# Reading a Binder Interface on a YopX-Domain Protein

The target is a YopX protein domain-containing protein from a Eubacteriaceae bacterium.

Target sequence: MNYGKYKGNIYRLSKLRDNKYYLFSWSNENDFKEVPSITDYKGVIHSGRYKKEIEINALEDAYALKYEAVYKGIRFDAALIEYLHKEGRMEIWTEDDDIAEKYDFERIDMFWYYKYIEGKDIEELVEIREPIFQFKDTKKVTKQVIPKDKILQYSEYIASFA

The binder is a minibinder of 88 residues.

Starting binder sequence: MKYRKLSEKELEDFLDEVGDEILRIIKNDEGIPKEEAIEILREESPDAPELIRGIDNISPFIVEVEGKRYVVIYDRRKDEILAVYVKE

Here is the predicted structure of the unmutated complex.
């Protein structure tokens, strides 16, 4: 998931379309416009999000966050960590057929398997920060181990973005 | 109860308006069963069953935006919305 720093604040950054980028906020800030409310098929209403179209050269910083997790002594690519604090689970991925069978991963396609795991089963969580856009040339990829006793707090922080 | 497939331009405009929000909703959800989506779309698009069955990672979703109902065809591996159908 991508993030951008703009006028001293960090926002979630959209990358759905080439050459058209948005910052997202829970607040009706200057030049932000309300995103239409969405009702999902379970009847939950999603509203209160605002977005601003942004030029990438107006950003003070920009990066993608990616994750790795250790589960049962094995390192996996990890995703959906923002759902740990609300739903008590996140997603891990593997291409290894033997690991997937041993630990009951689900097949997603010919090559990839995934599994939902609970927060209590996470032995280590690593944040990987990758600079994007103009910052790839001036900043480096960094890795940070999230302390186990702070994983849920970190999940809540990531989930707080619009 | 008739669903029409959004054109390429209509899809781009729809995704520009609400695409990121829809992706946040559906990433932690398995969607509706494929056969349910096929049944909903069968009358309007003879190609919808082939699209939904022909790709292993398809997760169909139903959403309502501004009083209109949509079926969203999401490819979970590519993290990409492939098609959207609107109820008219």
């Amino acid at each position: 998931m991508n993030y951008g720093k703009y006028k001293g604040n960090i926002y979630r950054l959209s990358k759905l379309r080439d050459n058209k980028y948005y910052l997202f906020s829970w607040s009706n800030e200057n030049d932000f416009k309300e995103v239409p409310s969405i009702t999902d098929y379970k009847g939950v209403i999603h509203s209160g999000r605002y977005k601003k179209e942004i030029e990438i050269n107006a950003l003070e910083d920009a990066y993608a966050l990616k994750y790795e997790a250790v589960y049962k002594g094995i390192r996996f690519d990890a995703a959906l960590i923002e759902y740990l604090h609300k739903e008590g689970r996140m997603e891990i991925w593997t291409e290894d057929d033997d690991i997937a069978e041993k630990y009951d991963f689900e097949r997603i396609d010919m090559f990839w398997y995934y599994k939902y795991i609970e927060g209590k089963d996470i032995e280590e969580l690593v944040e990987i920060r990758e600079p994007i856009f103009q910052f790839k040339d001036t900043k480096k990829v960094t890795k940070q181990v999230i302390p186990k006793d702070k994983i849920l707090q970190y999940s809540e922080y990531i989930a707080s973005f619009a | 109860m008739k669903y029409r497939k959004l054109s390429e331009k209509e899809l781009e405009d729809f995704l520009d308006e609400v695409g990121d929000e829809i992706l946040r909703i559906i990433k932690n959800d398995e969607g509706i069963p494929k056969e349910e989506a096929i049944e909903i779309l069968r009358e309007e698009s003879p190609d919808a069953p082939e699209l939904i069955r022909g790709i292993d990672n398809i997760s169909p979703f139903i959403v309502e935006v501004e009083g209109k109902r949509y079926v969203v065809i999401y490819d979970r591996r590519k993290d990409e919305i492939l098609a959207v159908y609107v109820k008219e």

The structures here are computed, and each verdict on binding is judged from those predicted interfaces, not from any measurement.

## The site and the starting pose

The target offers a basic patch, with R12, R17, K20, R49 and K51 close to one another. Beside it lie the nonpolar residues V35, P36 and I38, and then Y41. Further along, acidic residues (E87, E91, D109) mix with aromatic ones (Y83, W112, Y114).

The binder lays its first helix over the basic patch. Its D16 and D20 form salt bridges there, while V18 and I25 pack on I38. One binder strand runs along the target's T39 and Y41 through backbone hydrogen bonds, and the loops reach the acidic and aromatic end, where R77 pairs with D109.

The starting design is the first reference. A mutant replaces it only if it is predicted to bind better; otherwise the reference stays as it is.

## Helix 1 and the paired strand

Might the D20V/I32Q/E64Y mutant be expected to bind the target more poorly? Yes, poorer binding is expected. In the reference, D20 forms a salt bridge with the target's R12 and a hydrogen bond with S14. V20 keeps only packing, on S14, L16, Y22 and F24. Q32 still packs on Y41, and Y64 keeps its backbone pairing with T39 while adding packing there. The lost charge at 20 probably matters, though three substitutions share the result.

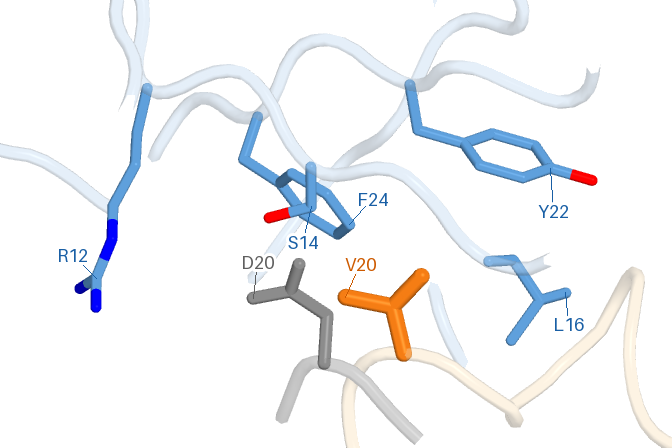
Close-up of D20V with the target's R12, S14, L16, Y22 and F24; the old side chain is gray, the new one orange and the target's residues blue. These views use one predicted model apiece and draw its polar contacts as dashes; the discussion ignores those that don't recur across predictions.

After E64T, does the binder bind the target more or less avidly? Apparently neither; predicted binding looks unchanged. Residue 64 sits on the binder's second strand and meets the target's T39 backbone to backbone. T64 keeps that bond, which likely explains why the side chain matters little.

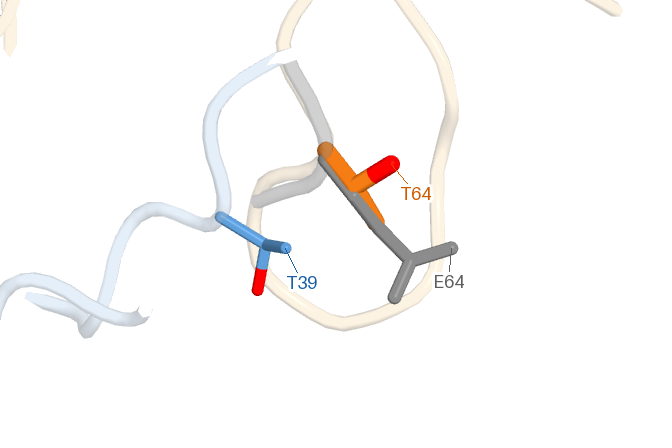
Close-up of E64T with the target's T39.

Is E12Q/E17F/R76E expected to increase the affinity of the binder for the target? No; a decrease is expected. On the helix, Q12 gains a hydrogen bond and packing with the target's R17, and F17 keeps both the packing on P36 and the backbone bond to K51. In the loop, E76 loses R76's packing on I108. A negative charge may suit position 76 poorly, with the target's acidic residues near, but the trio cannot be separated.

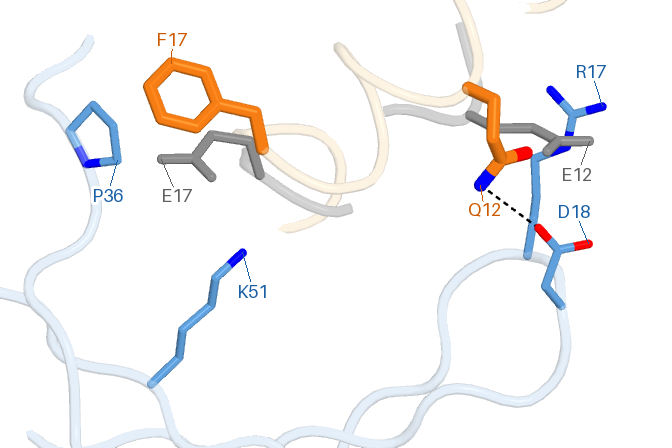
Close-up of E17F and E12Q with the target's R17, D18, P36 and K51.

Assuming the R24I mutant were built, would it beat the reference at binding the target? Probably not; the two are predicted to be even. R24, on the helix, hydrogen-bonds to the backbone of the target's F161 and packs on A162, yet sits close to the like-charged R12 and R49. I24 gives up those contacts and packs on R12. Relief from the crowded positive charge may offset the loss.

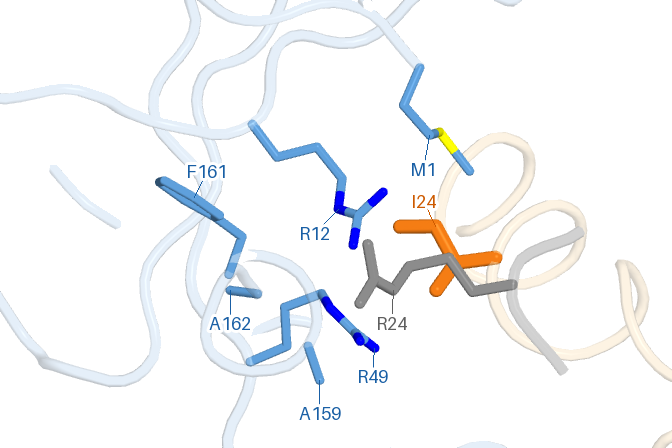
Close-up of R24I with the target's M1, R12, R49, A159, F161 and A162.

Would one anticipate the D20Q/I22H/V63P mutant to bind the target less well than the reference? Yes, the prediction is that it binds less well. Q20 loses the salt bridge with R12 and the bond to S14, keeping only packing on L16. H22 gains contacts with V35, I38, H46 and R49, while P63, on the strand, barely touches I38. The whole pose shifts, so no single substitution can be blamed, but an uncharged residue at 20 again leaves R12 without its partner.

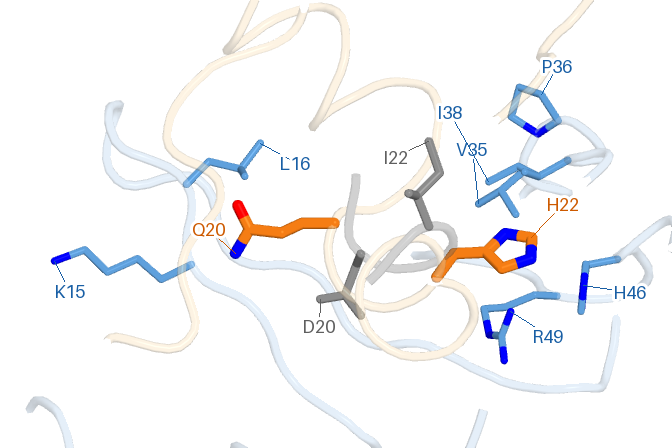
Close-up of D20Q and I22H with the target's K15, L16, V35, P36, I38, H46 and R49.

## The loop at 28 and the helix beside R49

What is the predicted outcome of N28D on complex formation with the target? Complex formation is predicted to be disfavoured. N28 follows the helix, packing on the target's L80 and Y83 and hydrogen-bonding to E87. D28 keeps only the Y83 packing and places a negative charge near E87. Repulsion between the two acids is the likely reason.

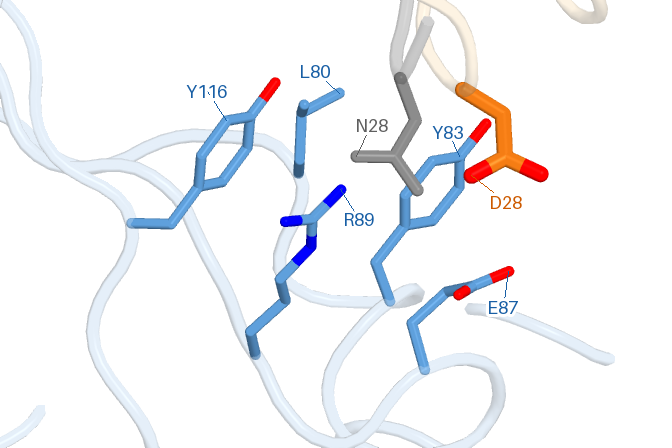
Close-up of N28D with the target's L80, Y83, E87, R89 and Y116.

Might the E21S mutant be expected to bind the target more poorly? No; it should bind better, and S21 enters the reference. E21 packs on the target's V35 and R49. S21 gives up that packing for a hydrogen bond to R49, and the neighbouring D20 now forms a salt bridge with R49 as well. A small polar side chain perhaps lets the two residues share that arginine.

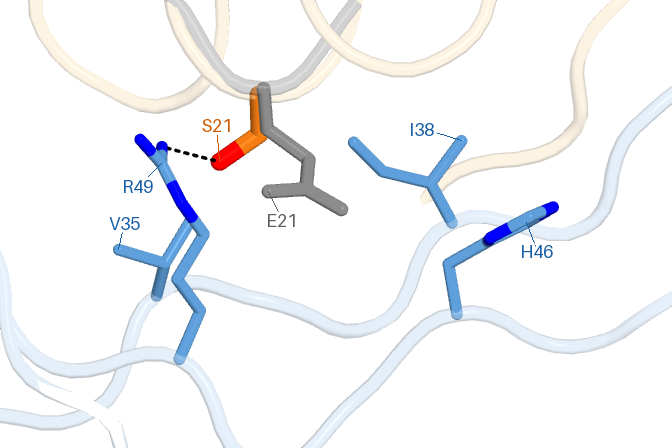
Close-up of E21S with the target's V35, I38, H46 and R49.

After I25P/N57R/R77A, does the binder bind the target more or less avidly? Far less avidly, the prediction says. I25 packs on the target's I38 and H46 from the helix; P25 loses both. R57 barely touches D109, where N57 packed on I108. A77 has no steady contact, so the salt bridge with D109 and the packing on W112 vanish. Proline fits poorly within a helix, which may add to the damage, but the shares of the three stay unknown.

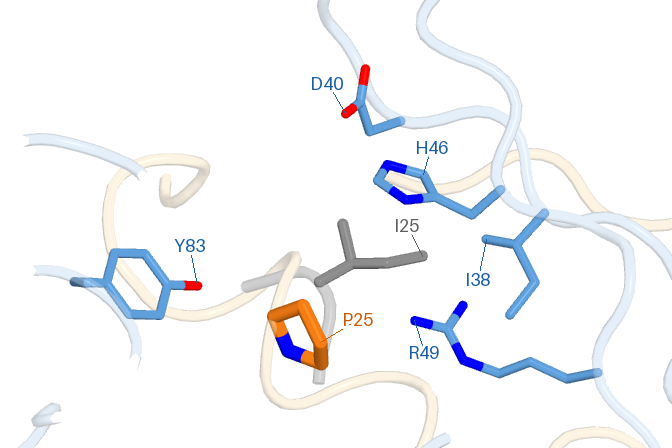
Close-up of I25P with the target's I38, D40, H46, R49 and Y83.

Is V18W/S21M/R77K expected to increase the affinity of the binder for the target? No; a large decrease is expected. W18 packs on I38 but loses P36. M21 packs on V35, I38 and R49 but drops the hydrogen bond to R49, and D20's salt bridge with R49 goes too. K77 still packs on W112 without the salt bridge to D109. Two bulky side chains on the helix may crowd the fit, though the lost pairing at 77 could contribute.

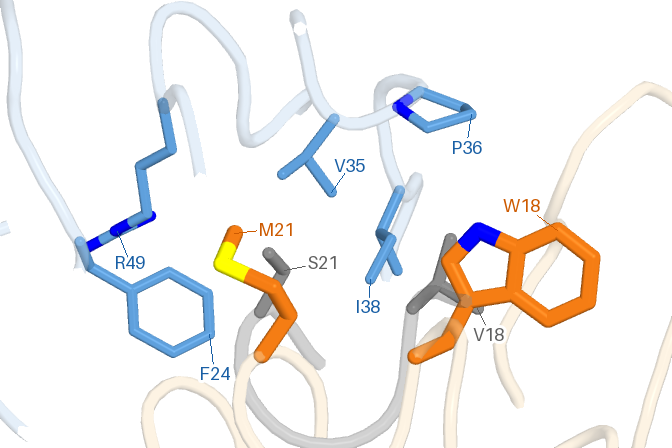
Close-up of S21M and V18W with the target's F24, V35, P36, I38 and R49.

## The 55–57 loop, and the two ends of the helix

Assuming the D56R mutant were built, would it beat the reference at binding the target? Probably not; they are predicted to be even. D56 sits in a loop and packs on the target's D109. R56 keeps that packing but comes near the like-charged R107. With an acid and a base both close by, neither charge may have a clear advantage.

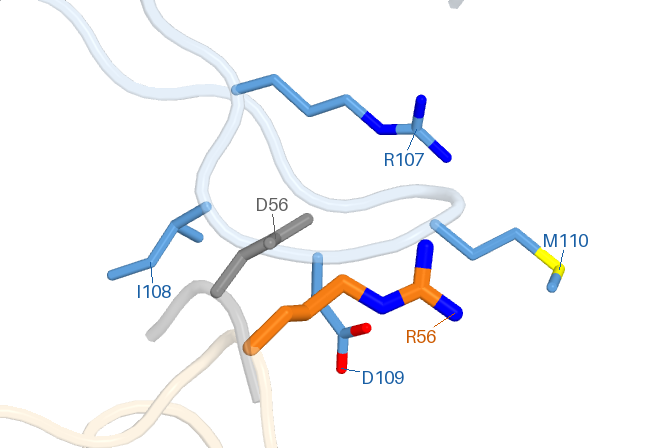
Close-up of D56R with the target's R107, I108, D109 and M110.

Would one anticipate the E12D mutant to bind the target less well than the reference? No, comparable binding is anticipated. Near the start of the helix, E12 packs on the target's R17 and forms a salt bridge with it. The shorter D12 loses the packing but keeps the salt bridge, and keeping that charge pairing may be enough.

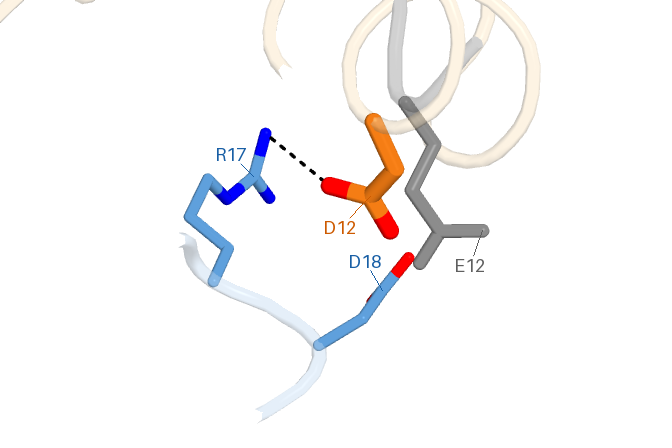
Close-up of E12D with the target's R17 and D18.

What is the predicted outcome of N57S on complex formation with the target? It is predicted to leave complex formation unaffected. N57 packs on the target's I108, and so does S57. Since the contact survives, the even result is unsurprising.

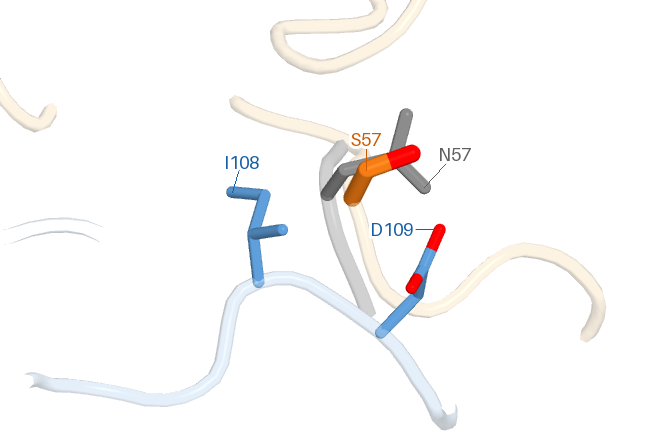
Close-up of N57S with the target's I108 and D109.

Might the N28R mutant be expected to bind the target more poorly? No; binding should be similar. R28 packs on L80 and Y83 and replaces N28's hydrogen bond to E87 with a salt bridge. The backbone bond from R24 to Y83 is lost, which might cancel the gain.

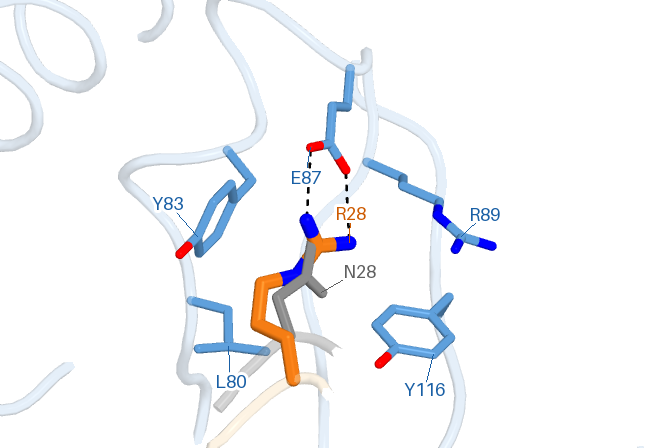
Close-up of N28R with the target's L80, Y83, E87, R89 and Y116.

## Helix 1 together with the distal loops

After D16S/E17I/R76Y, does the binder bind the target more or less avidly? Less avidly, it is predicted. D16 forms a salt bridge with the target's K20 and a hydrogen bond with Y22; S16 loses both, keeping its backbone bond to K51. I17 still packs on P36 but loses its own backbone bond to K51. Y76 swaps the salt bridge with E91 for hydrogen bonds to D109 and the backbone of I108. The lost charge pairings are a plausible cause, with no way to apportion them.

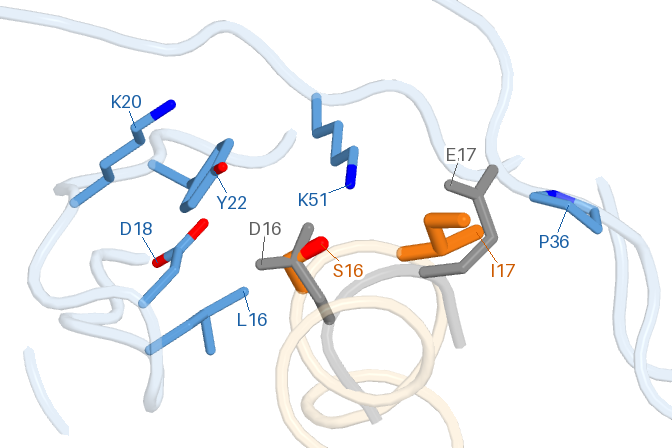
Close-up of D16S and E17I with the target's L16, D18, K20, Y22, P36 and K51.

Is E17D/D20T/R77H expected to increase the affinity of the binder for the target? No; a decrease is expected. D17 packs on P36 but loses the backbone bond to K51. T20 hydrogen-bonds to R49 but loses the salt bridges with R12 and R49. H77 packs on W93, D109 and W112, with a hydrogen bond to D109 in place of the salt bridge. Weaker charge pairing at 20 and 77 may be the common thread.

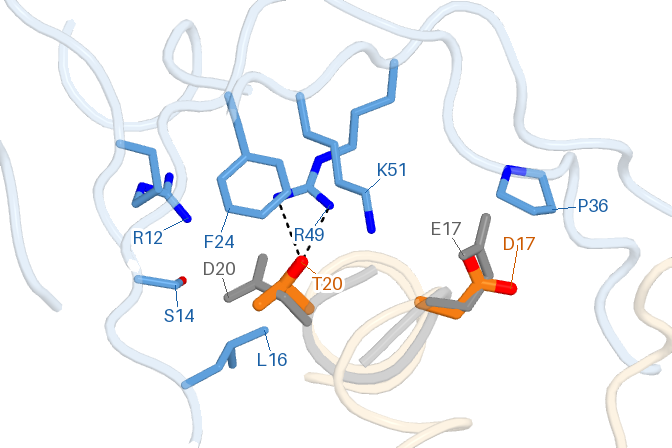
Close-up of D20T and E17D with the target's R12, S14, L16, F24, P36, R49 and K51.

Assuming the S21A/V65F/R76D mutant were built, would it beat the reference at binding the target? Probably not; it is expected to fall short. A21 barely touches the target and loses the hydrogen bond to R49, and D20's salt bridge with R49 disappears too. F65, on the strand, adds P36 to its packing on I38. D76 has no steady contact, where R76 paired with E91. An acid is a poor match for E91, but A21 may cost something as well.

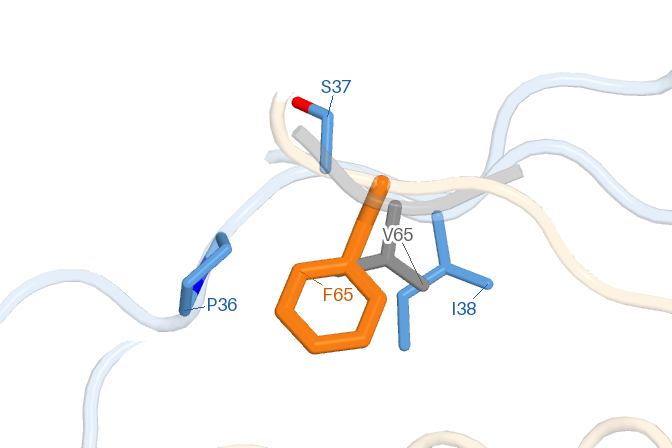
Close-up of V65F with the target's P36, S37 and I38.

Would one anticipate the I55S/D56N/N57A mutant to bind the target less well than the reference? No; one would anticipate better binding, and all three substitutions enter the reference. Yet the contacts change little. S55 barely touches D109, where I55 had no steady contact; N56 loses the packing on D109; and A57 packs on W112 instead of I108. These contacts do not explain the predicted gain, which belongs to the trio as a whole.

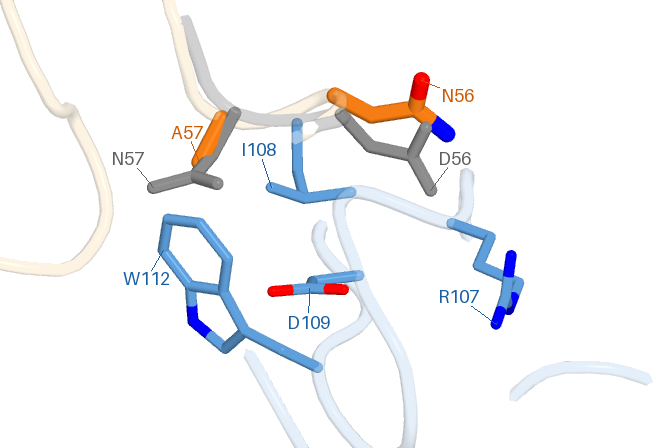
Close-up of D56N and N57A with the target's R107, I108, D109 and W112.

What is the predicted outcome of E12L/E64T/R76K on complex formation with the target? It is predicted to leave complex formation unaffected. L12 still packs on R17, and T64 keeps the backbone pairing with T39. K76 holds the salt bridge with E91 and trades packing on W112 for W93. Preserving the positive charge at 76 probably helps keep things level.

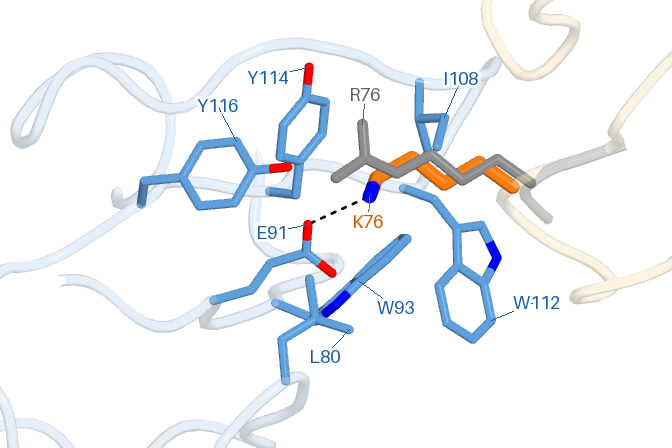
Close-up of R76K with the target's L80, E91, W93, I108, W112, Y114 and Y116.

## The final design

The overall best is the reference carrying E21S and I55S/D56N/N57A, and it is predicted to bind better than the starting design.

Final binder sequence: MKYRKLSEKELEDFLDEVGDSILRIIKNDEGIPKEEAIEILREESPDAPELIRGSNAISPFIVEVEGKRYVVIYDRRKDEILAVYVKE

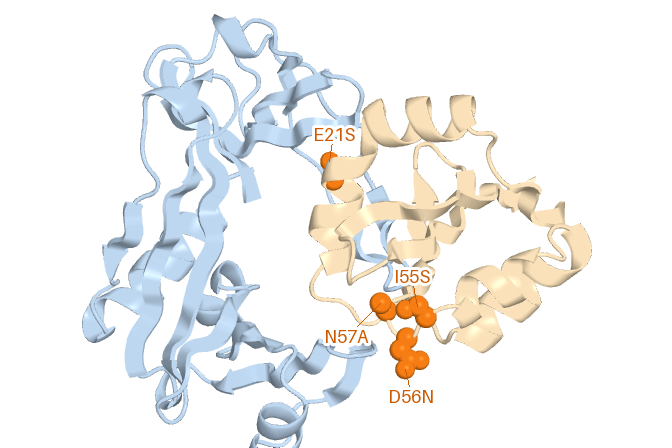
The whole final complex, with the target pale blue, the binder pale orange and the side chains that differ from the start shown as orange spheres.

## What this target wants from a binder

The predictions favor acids facing the basic patch. D20 pairs with R12 and R49, and V, Q and T there all appear in mutants that are predicted to fall short, though always in company. D16 likewise pairs with basic residues, and its one replacement, S, also came in a group predicted to lose ground. Position 12 is more tolerant: D alone is predicted to be even, as is L within a trio.

At 21, the predictions favor a small polar residue. S beats E on its own, while M and A appear only in groups that score as losses. For I38 and its surroundings, keeping V18 and I25 is the safer choice; W18 and P25 each belong to a trio with a large predicted loss. Position 64 tolerates T, since its contact runs through the backbone.

Near E87, N or R serves at 28, and the predictions advise against D. Near E91 and D109, positive charge looks favorable: K76 is tolerated within its trio, whereas E, D and Y at 76, and A, K and H at 77, all sit in groups predicted to do worse. K77 shows that charge alone may not suffice there, since it loses the salt bridge. In the 55–57 loop, S, N and A together are favored, for reasons the contacts leave open.